The target is a PadR family transcriptional regulator from Cytophagia, and the binder is a 67-residue minibinder.

Target sequence: MNSKLGEFEEIVLMLVAAQHEEAYGLSVTKAIEKELERSVTMSSVHTALYRLEEKGFVSSKIGDAEGNRRGRRKRVFIITAQGKSALKETREARNHIWNMIPKFVLDIG

Starting binder sequence: DTDELLRAAAEYGDDGEVGEATRDFLATYRELQARGSSDDLEERSELLTEYFDARRALVRAIRRAAQ

In silico complex, binder last:
């Protein structure tokens, strides 16, 4: 079986993809806190980014996203083909199990 | 996990690529300890980047030395 995405790694990887070529540690951290109303540390986000890169799901380079705007230099993360496949596999597996739930079980009333 | 990495590095001595990468990594660790609680979120992000970049370089140096 190929490497699995942990729940947090999946979130981080989706945000790297969503922030298309502009993702870095702080921007992903802010997005998690804002979009999921979930408290996270910047250190935990960097750990996830590092692990994703080790698995080949993202690549990175020191980006020029902020050099032209007189900002700080950042390591920018970009989703790879392998990362895209990992996201799709994880989503498809979860959707398969979701679709096994009888509709009445989810019906609130 | 840091302790495990440093123990592995110690097997290769101070004078080679692994030794140099170890010193660089420890320098980033000290900077993160000293300034990693700054209210400057961009500075904290840079400190973490330097730390993880140096950690990755050390891991790669160990792998090369082990071949």

The site combines a helical surface, formed by target L26, M42, S43, H46, T47 and Y50, with a polar border that includes Y24, E53, R72 and R75. The starting binder meets it mainly through helix 3. Binder L41, R44, L48 and F52 lie against the helical surface, while binder D40, E46 and D53 pair with the target arginines. All structures and binding outcomes described here are computed, not measured.

The first candidate carries E46D in binder helix 3. With this substitution in place, the target is predicted to be engaged better than by the starting design. The glutamate both rests against target R72 and forms a salt bridge with it. Aspartate, one methylene shorter, keeps only the salt bridge, and binder D53 gains a hydrogen bond to target Y50. The shorter acid may let the helix settle more favorably without giving up the charge pair. This design becomes the current lead.

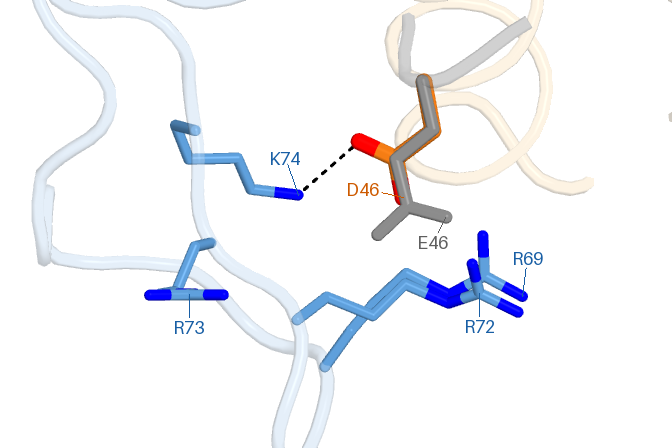
E46D is shown with the old side chain in gray, the new one in orange, and target R69, R72, R73 and K74 in blue. Throughout, dashed lines are the polar contacts of just the one model drawn; the description keeps to bonds found in a majority of the models.

For the candidate combining S45Y and R56Q, both in helix 3, binding is expected to be much weaker than the current lead's. Binder S45 hydrogen bonds to the backbone of target L26, whereas tyrosine spreads across target Y24, G25, L26, M42, H46 and K74 and bonds to the backbone of R75. Binder Q56 lies against target Y50 but lacks the arginine's salt bridge to target E53, and binder E42 loses its hold on target Y24 and L26. The large ring may displace its neighbors, although the effects of the two substitutions cannot be separated.

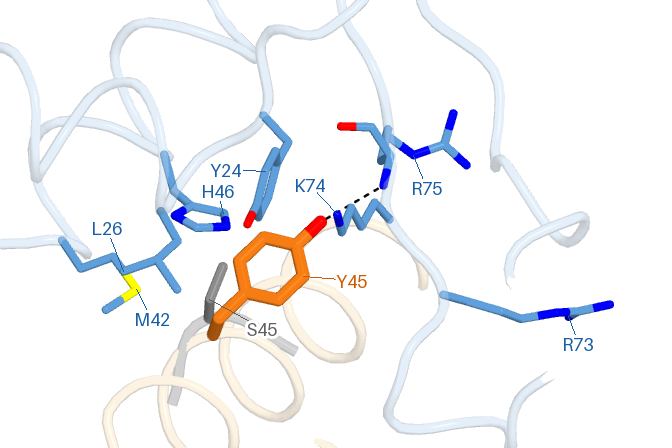
S45Y is shown among target Y24, L26, M42, H46, K74 and R75.

S45N on its own appears to hurt predicted binding. The serine's hydrogen bond to the target L26 backbone disappears, the asparagine finds no lasting partner, and the binder adopts a different pose. In this sequence context, even a modestly larger polar side chain seems hard to accommodate.

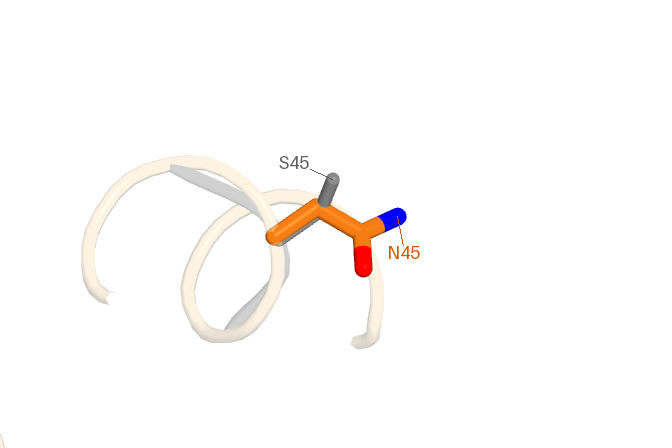
S45N is shown with the earlier binder superimposed on the candidate's pose.

With E43Q and R44F in helix 3, modelled engagement of the target is far worse than with the current lead. Binder E43 has no persistent contact to lose, while R44 lies against target M42. The candidate cannot be placed reliably on the target, so its contacts are unknown. A rigid ring may suit the methionine less well than a flexible arginine does, but E43Q could also contribute.

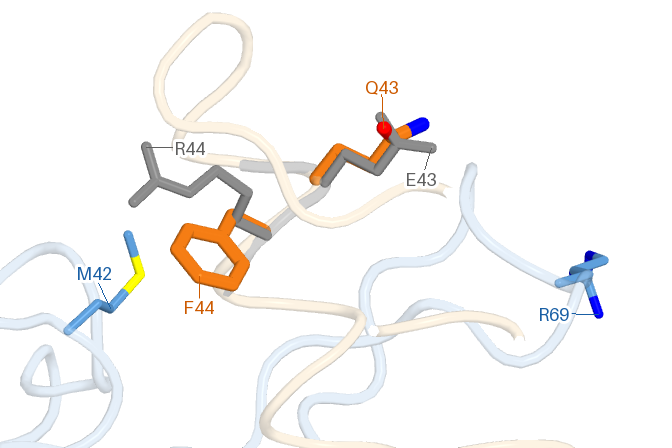
R44F and E43Q are shown with target M42 and R69.

For the E42D and D53Y candidate, expected binding is much weaker than the current lead's. Binder E42 hydrogen bonds to target Y24, touches L26 and pairs with K74. Further along helix 3, binder D53 hydrogen bonds to target Y50 and pairs with R75. No dependable binding arrangement emerges after the substitutions, plausibly because shortening one acid and removing the other disturbs anchors at both ends of the interface.

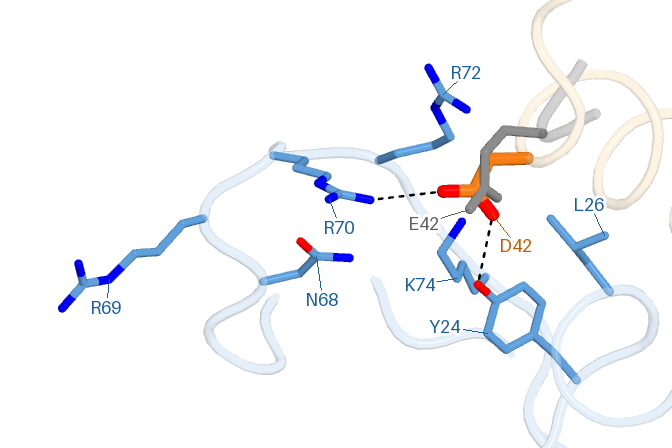
E42D is shown near target Y24, L26, R72 and K74.

Pairing D46L with D53Y seems to hurt predicted binding severely. Both substitutions replace a carboxylate with a larger neutral group, which cannot form the salt bridges that the aspartates make to target R72 and R75. The binder's position becomes uncertain. This is consistent with a need for negative charge along the target's basic border, though neither substitution is tested alone.

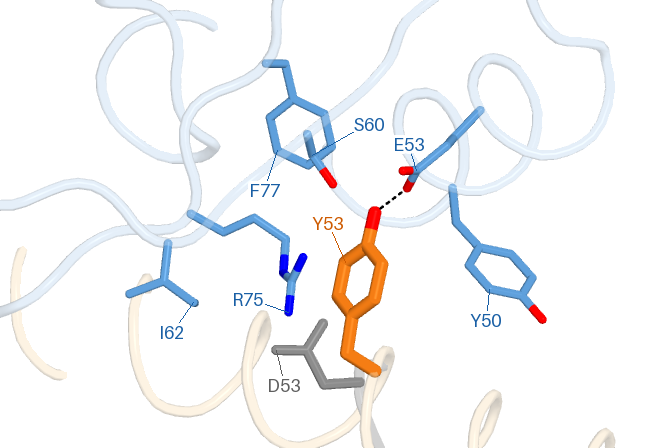
D53Y is shown with target Y50, E53, S60, I62, R75 and F77.

With E43W and T49W in place, the target is predicted to be engaged far less well than by the current lead. Binder E43 makes no stable contact, but T49 hydrogen bonds to target H46 in the middle of the site. The candidate has no well-defined pose. An indole may be too large for the space the threonine occupies, although a contribution from the other tryptophan cannot be excluded.

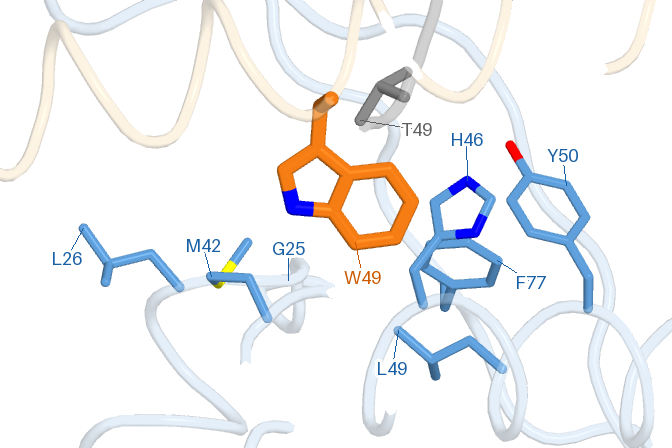
T49W is shown among target G25, L26, M42, H46, L49, Y50 and F77.

For E42W alone, binding is expected to be weaker than the current lead's. The glutamate's interactions with target Y24, L26 and K74 are lost, the tryptophan makes no consistent contact, and the binder shifts position. Glutamate probably suits this spot because its methylenes can rest on nonpolar groups while its carboxylate reaches the tyrosine and lysine.

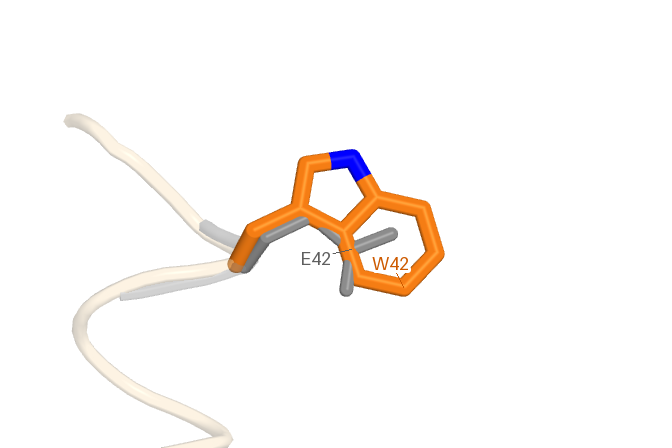
E42W is shown with the earlier binder overlaid on the candidate's pose.

E50D, also in helix 3, seems to help predicted binding. Binder E50 has no regular partner on the target, whereas D50 forms a salt bridge with target R72. Because the charge is unchanged, the gain probably comes from geometry, with the shorter side chain holding its carboxylate where the arginine can meet it. The current lead now carries E46D and E50D.

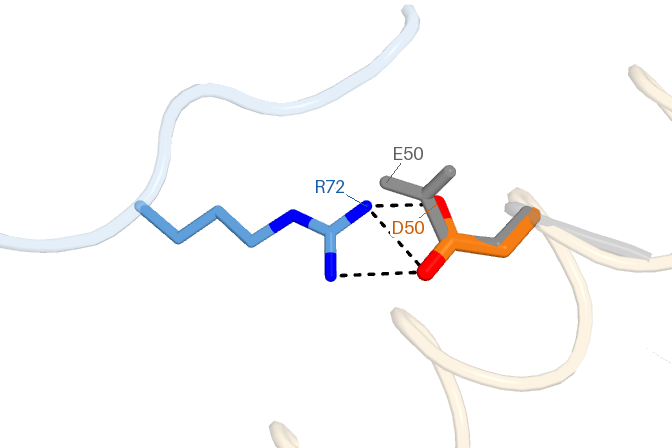
E50D is shown beside target R72.

With D46W and D53V in place, computed engagement is far worse than with the current lead. In that design, binder D46 lies against target R72 and pairs with K74, while binder D53 holds target Y50 and R75. Neither tryptophan nor valine can reproduce these charge pairs, and the candidate yields no trustworthy pose. Removing both acids again appears costly, though the shapes of the replacements may matter too.

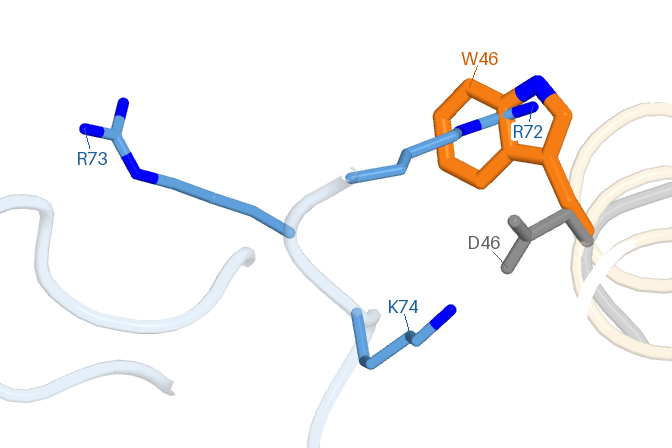
D46W is shown with target R72, R73 and K74, with the candidate superimposed on the earlier design's pose.

For the L41I and S45W candidate, predicted binding is much weaker than the current lead's. Binder L41 sits against target L26 and M42. Binder S45 hydrogen bonds to the target L26 backbone and, through its own backbone, to target H46, which suggests that the helix passes very close to the target here. The candidate's placement is unresolved. Crowding by tryptophan would agree with the earlier tyrosine result, but neither aromatic substitution is isolated.

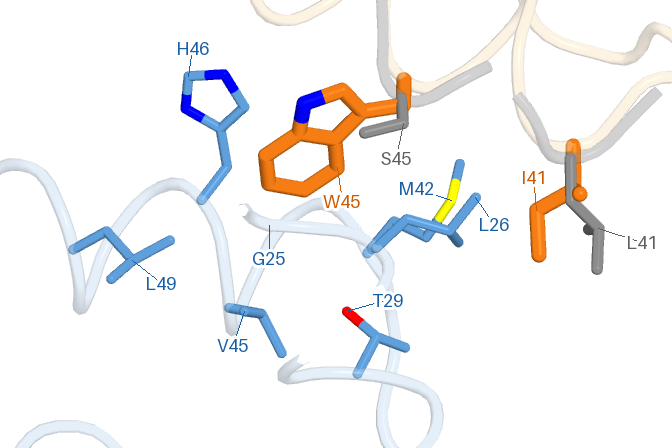
S45W and L41I are shown with target G25, L26, T29, M42 and H46.

R44L appears to hurt binding in the prediction. Both arginine and leucine lie against target M42, so the contacts do not explain the difference. A more hydrophobic side chain is not automatically better beside a methionine.

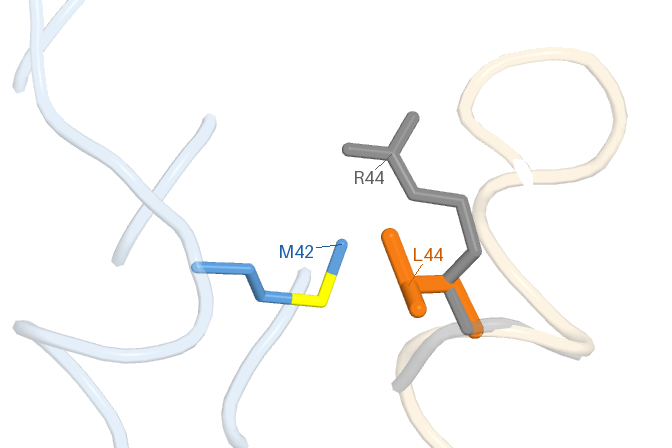
R44L is shown beside target M42.

With D50A and F52W in place, the target is predicted to be engaged less well than by the current lead. Alanine gives up the salt bridge to target R72. Tryptophan keeps the phenylalanine's contacts with target T47 and Y50 but not with H46, and binder T49 also loses its hydrogen bond to that histidine. The missing charge, a poorer fit around target H46, or both could account for the decline.

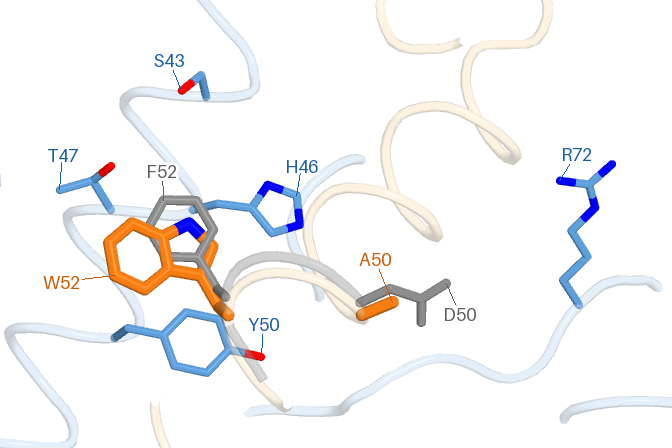
F52W and D50A are shown with target S43, H46, T47, Y50 and R72.

For the candidate combining L41D and S45N, binding is expected to be stronger than the current lead's. Binder D41 still touches target L26 but, unlike leucine, does not reach M42. Binder N45 maintains hydrogen bonding to the target L26 backbone and H46, and also nestles against Y24, L26 and M42. S45N alone is unfavorable in the earlier candidate, so context evidently matters. The smaller residue one turn away may make room for the asparagine, but E50D has also been added since, and L41D is never tested alone. Both substitutions join the current lead.

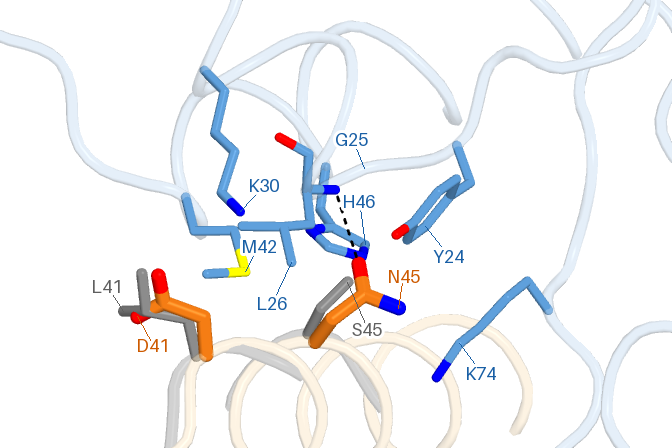
S45N and L41D are shown among target Y24, G25, L26, K30, M42, H46 and K74.

D46S together with D50Q seems to hurt predicted binding greatly. The aspartates pair with target K74 and R72 respectively, whereas neither neutral replacement keeps a contact, and the binder moves to another pose. Since serine and glutamine are both polar, the result suggests that this target loop calls for negative charge and that hydrogen-bonding capacity is not enough.

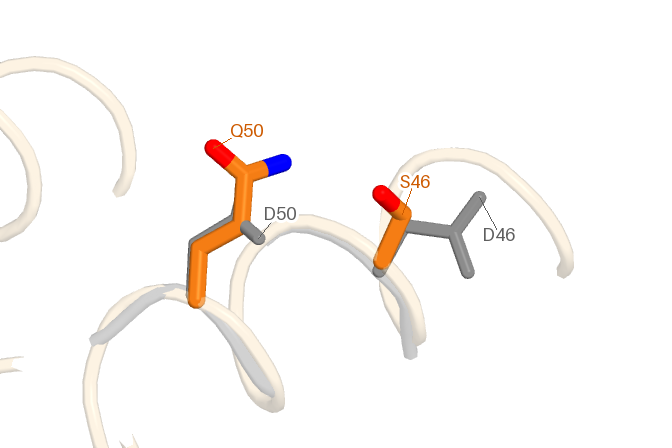
D46S and D50Q are shown with the earlier binder superimposed on the candidate's pose.

With D15G in a binder loop, modelled engagement is about as good as with the current lead. Neither aspartate nor glycine makes a sustained contact with the target, which probably explains why the change in charge and flexibility has little effect. The substitution is not carried forward.

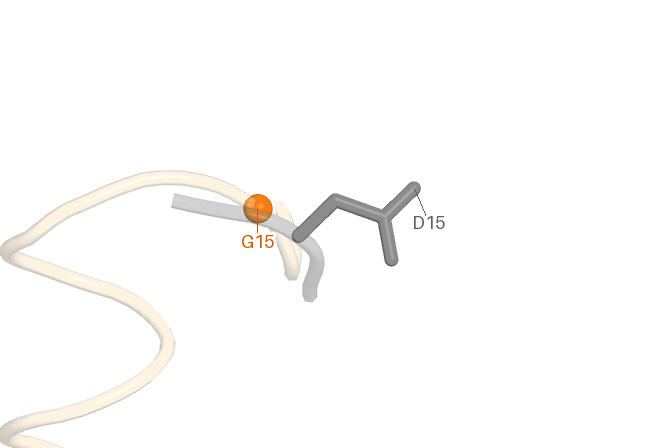
D15G is shown with no target residue close enough to be drawn.

For D39A, in the loop preceding helix 3, expected binding is on par with the current lead's. Neither side chain has a stable target partner, suggesting that an acid contributes little merely by being near the binding helix. The current lead keeps D39.

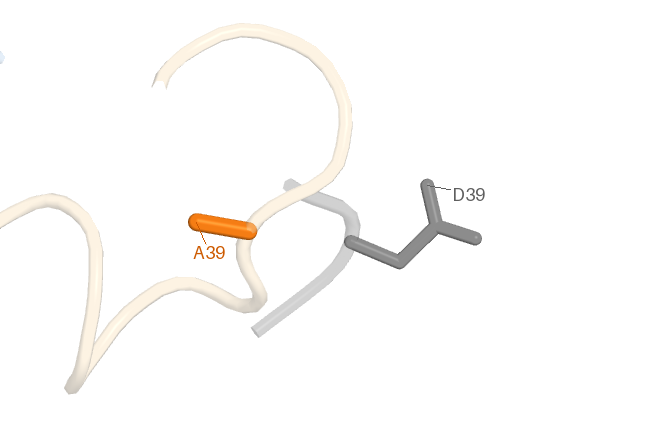
D39A is shown with the earlier binder overlaid on the candidate's pose.

F52S appears to hurt predicted binding severely. The phenylalanine ring on helix 3 covers target H46, T47 and Y50, while serine holds none of them and the binder sits differently. This single substitution points to the ring as a packing anchor that a small polar group cannot replace.

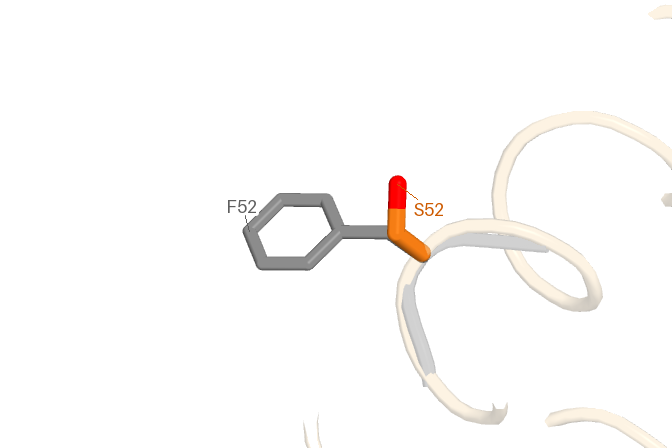
F52S is shown with the earlier binder aligned to the candidate's pose.

The best design overall carries L41D, S45N, E46D and E50D. It is predicted to bind far better than the starting design, and its interface is modelled with confidence.

Final binder sequence: DTDELLRAAAEYGDDGEVGEATRDFLATYRELQARGSSDDDEERNDLLTDYFDARRALVRAIRRAAQ

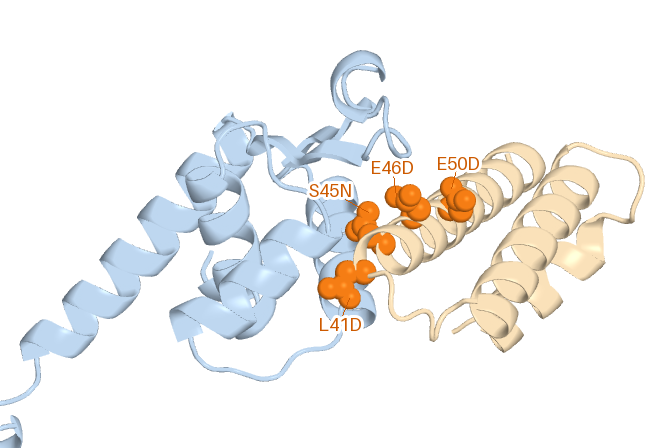
The whole final complex is shown with the target in pale blue, the binder in pale orange, and the side chains that differ from the start as orange spheres.

The predictions favor a binder that presents one helix with a closely fitted packing face and an acidic flank. On the packing face, binder F52 covers target H46, T47 and Y50, and binder L48, which is never varied, lies against target M42, S43 and H46. Arginine is preferred to leucine at binder position 44. Position 45 suits a compact polar residue that can bond to the target L26 backbone, either serine or, in the best design, asparagine accompanied by D41.

On the flank, the favored residues are glutamate at binder position 42, reaching target Y24 and K74, and aspartate at positions 46, 50 and 53, facing target K74, R72 and R75. Length matters as well as charge, since aspartate is preferred to glutamate at both 46 and 50. Further along the helix the charges reverse, with binder R56 and R63 pairing with target E53 and E54. The predictions disfavor a small polar residue at 52 and tryptophan at 42. On the evidence of paired substitutions, they also disfavor neutralizing the interface aspartates and placing large aromatic side chains at 44, 45 or 49.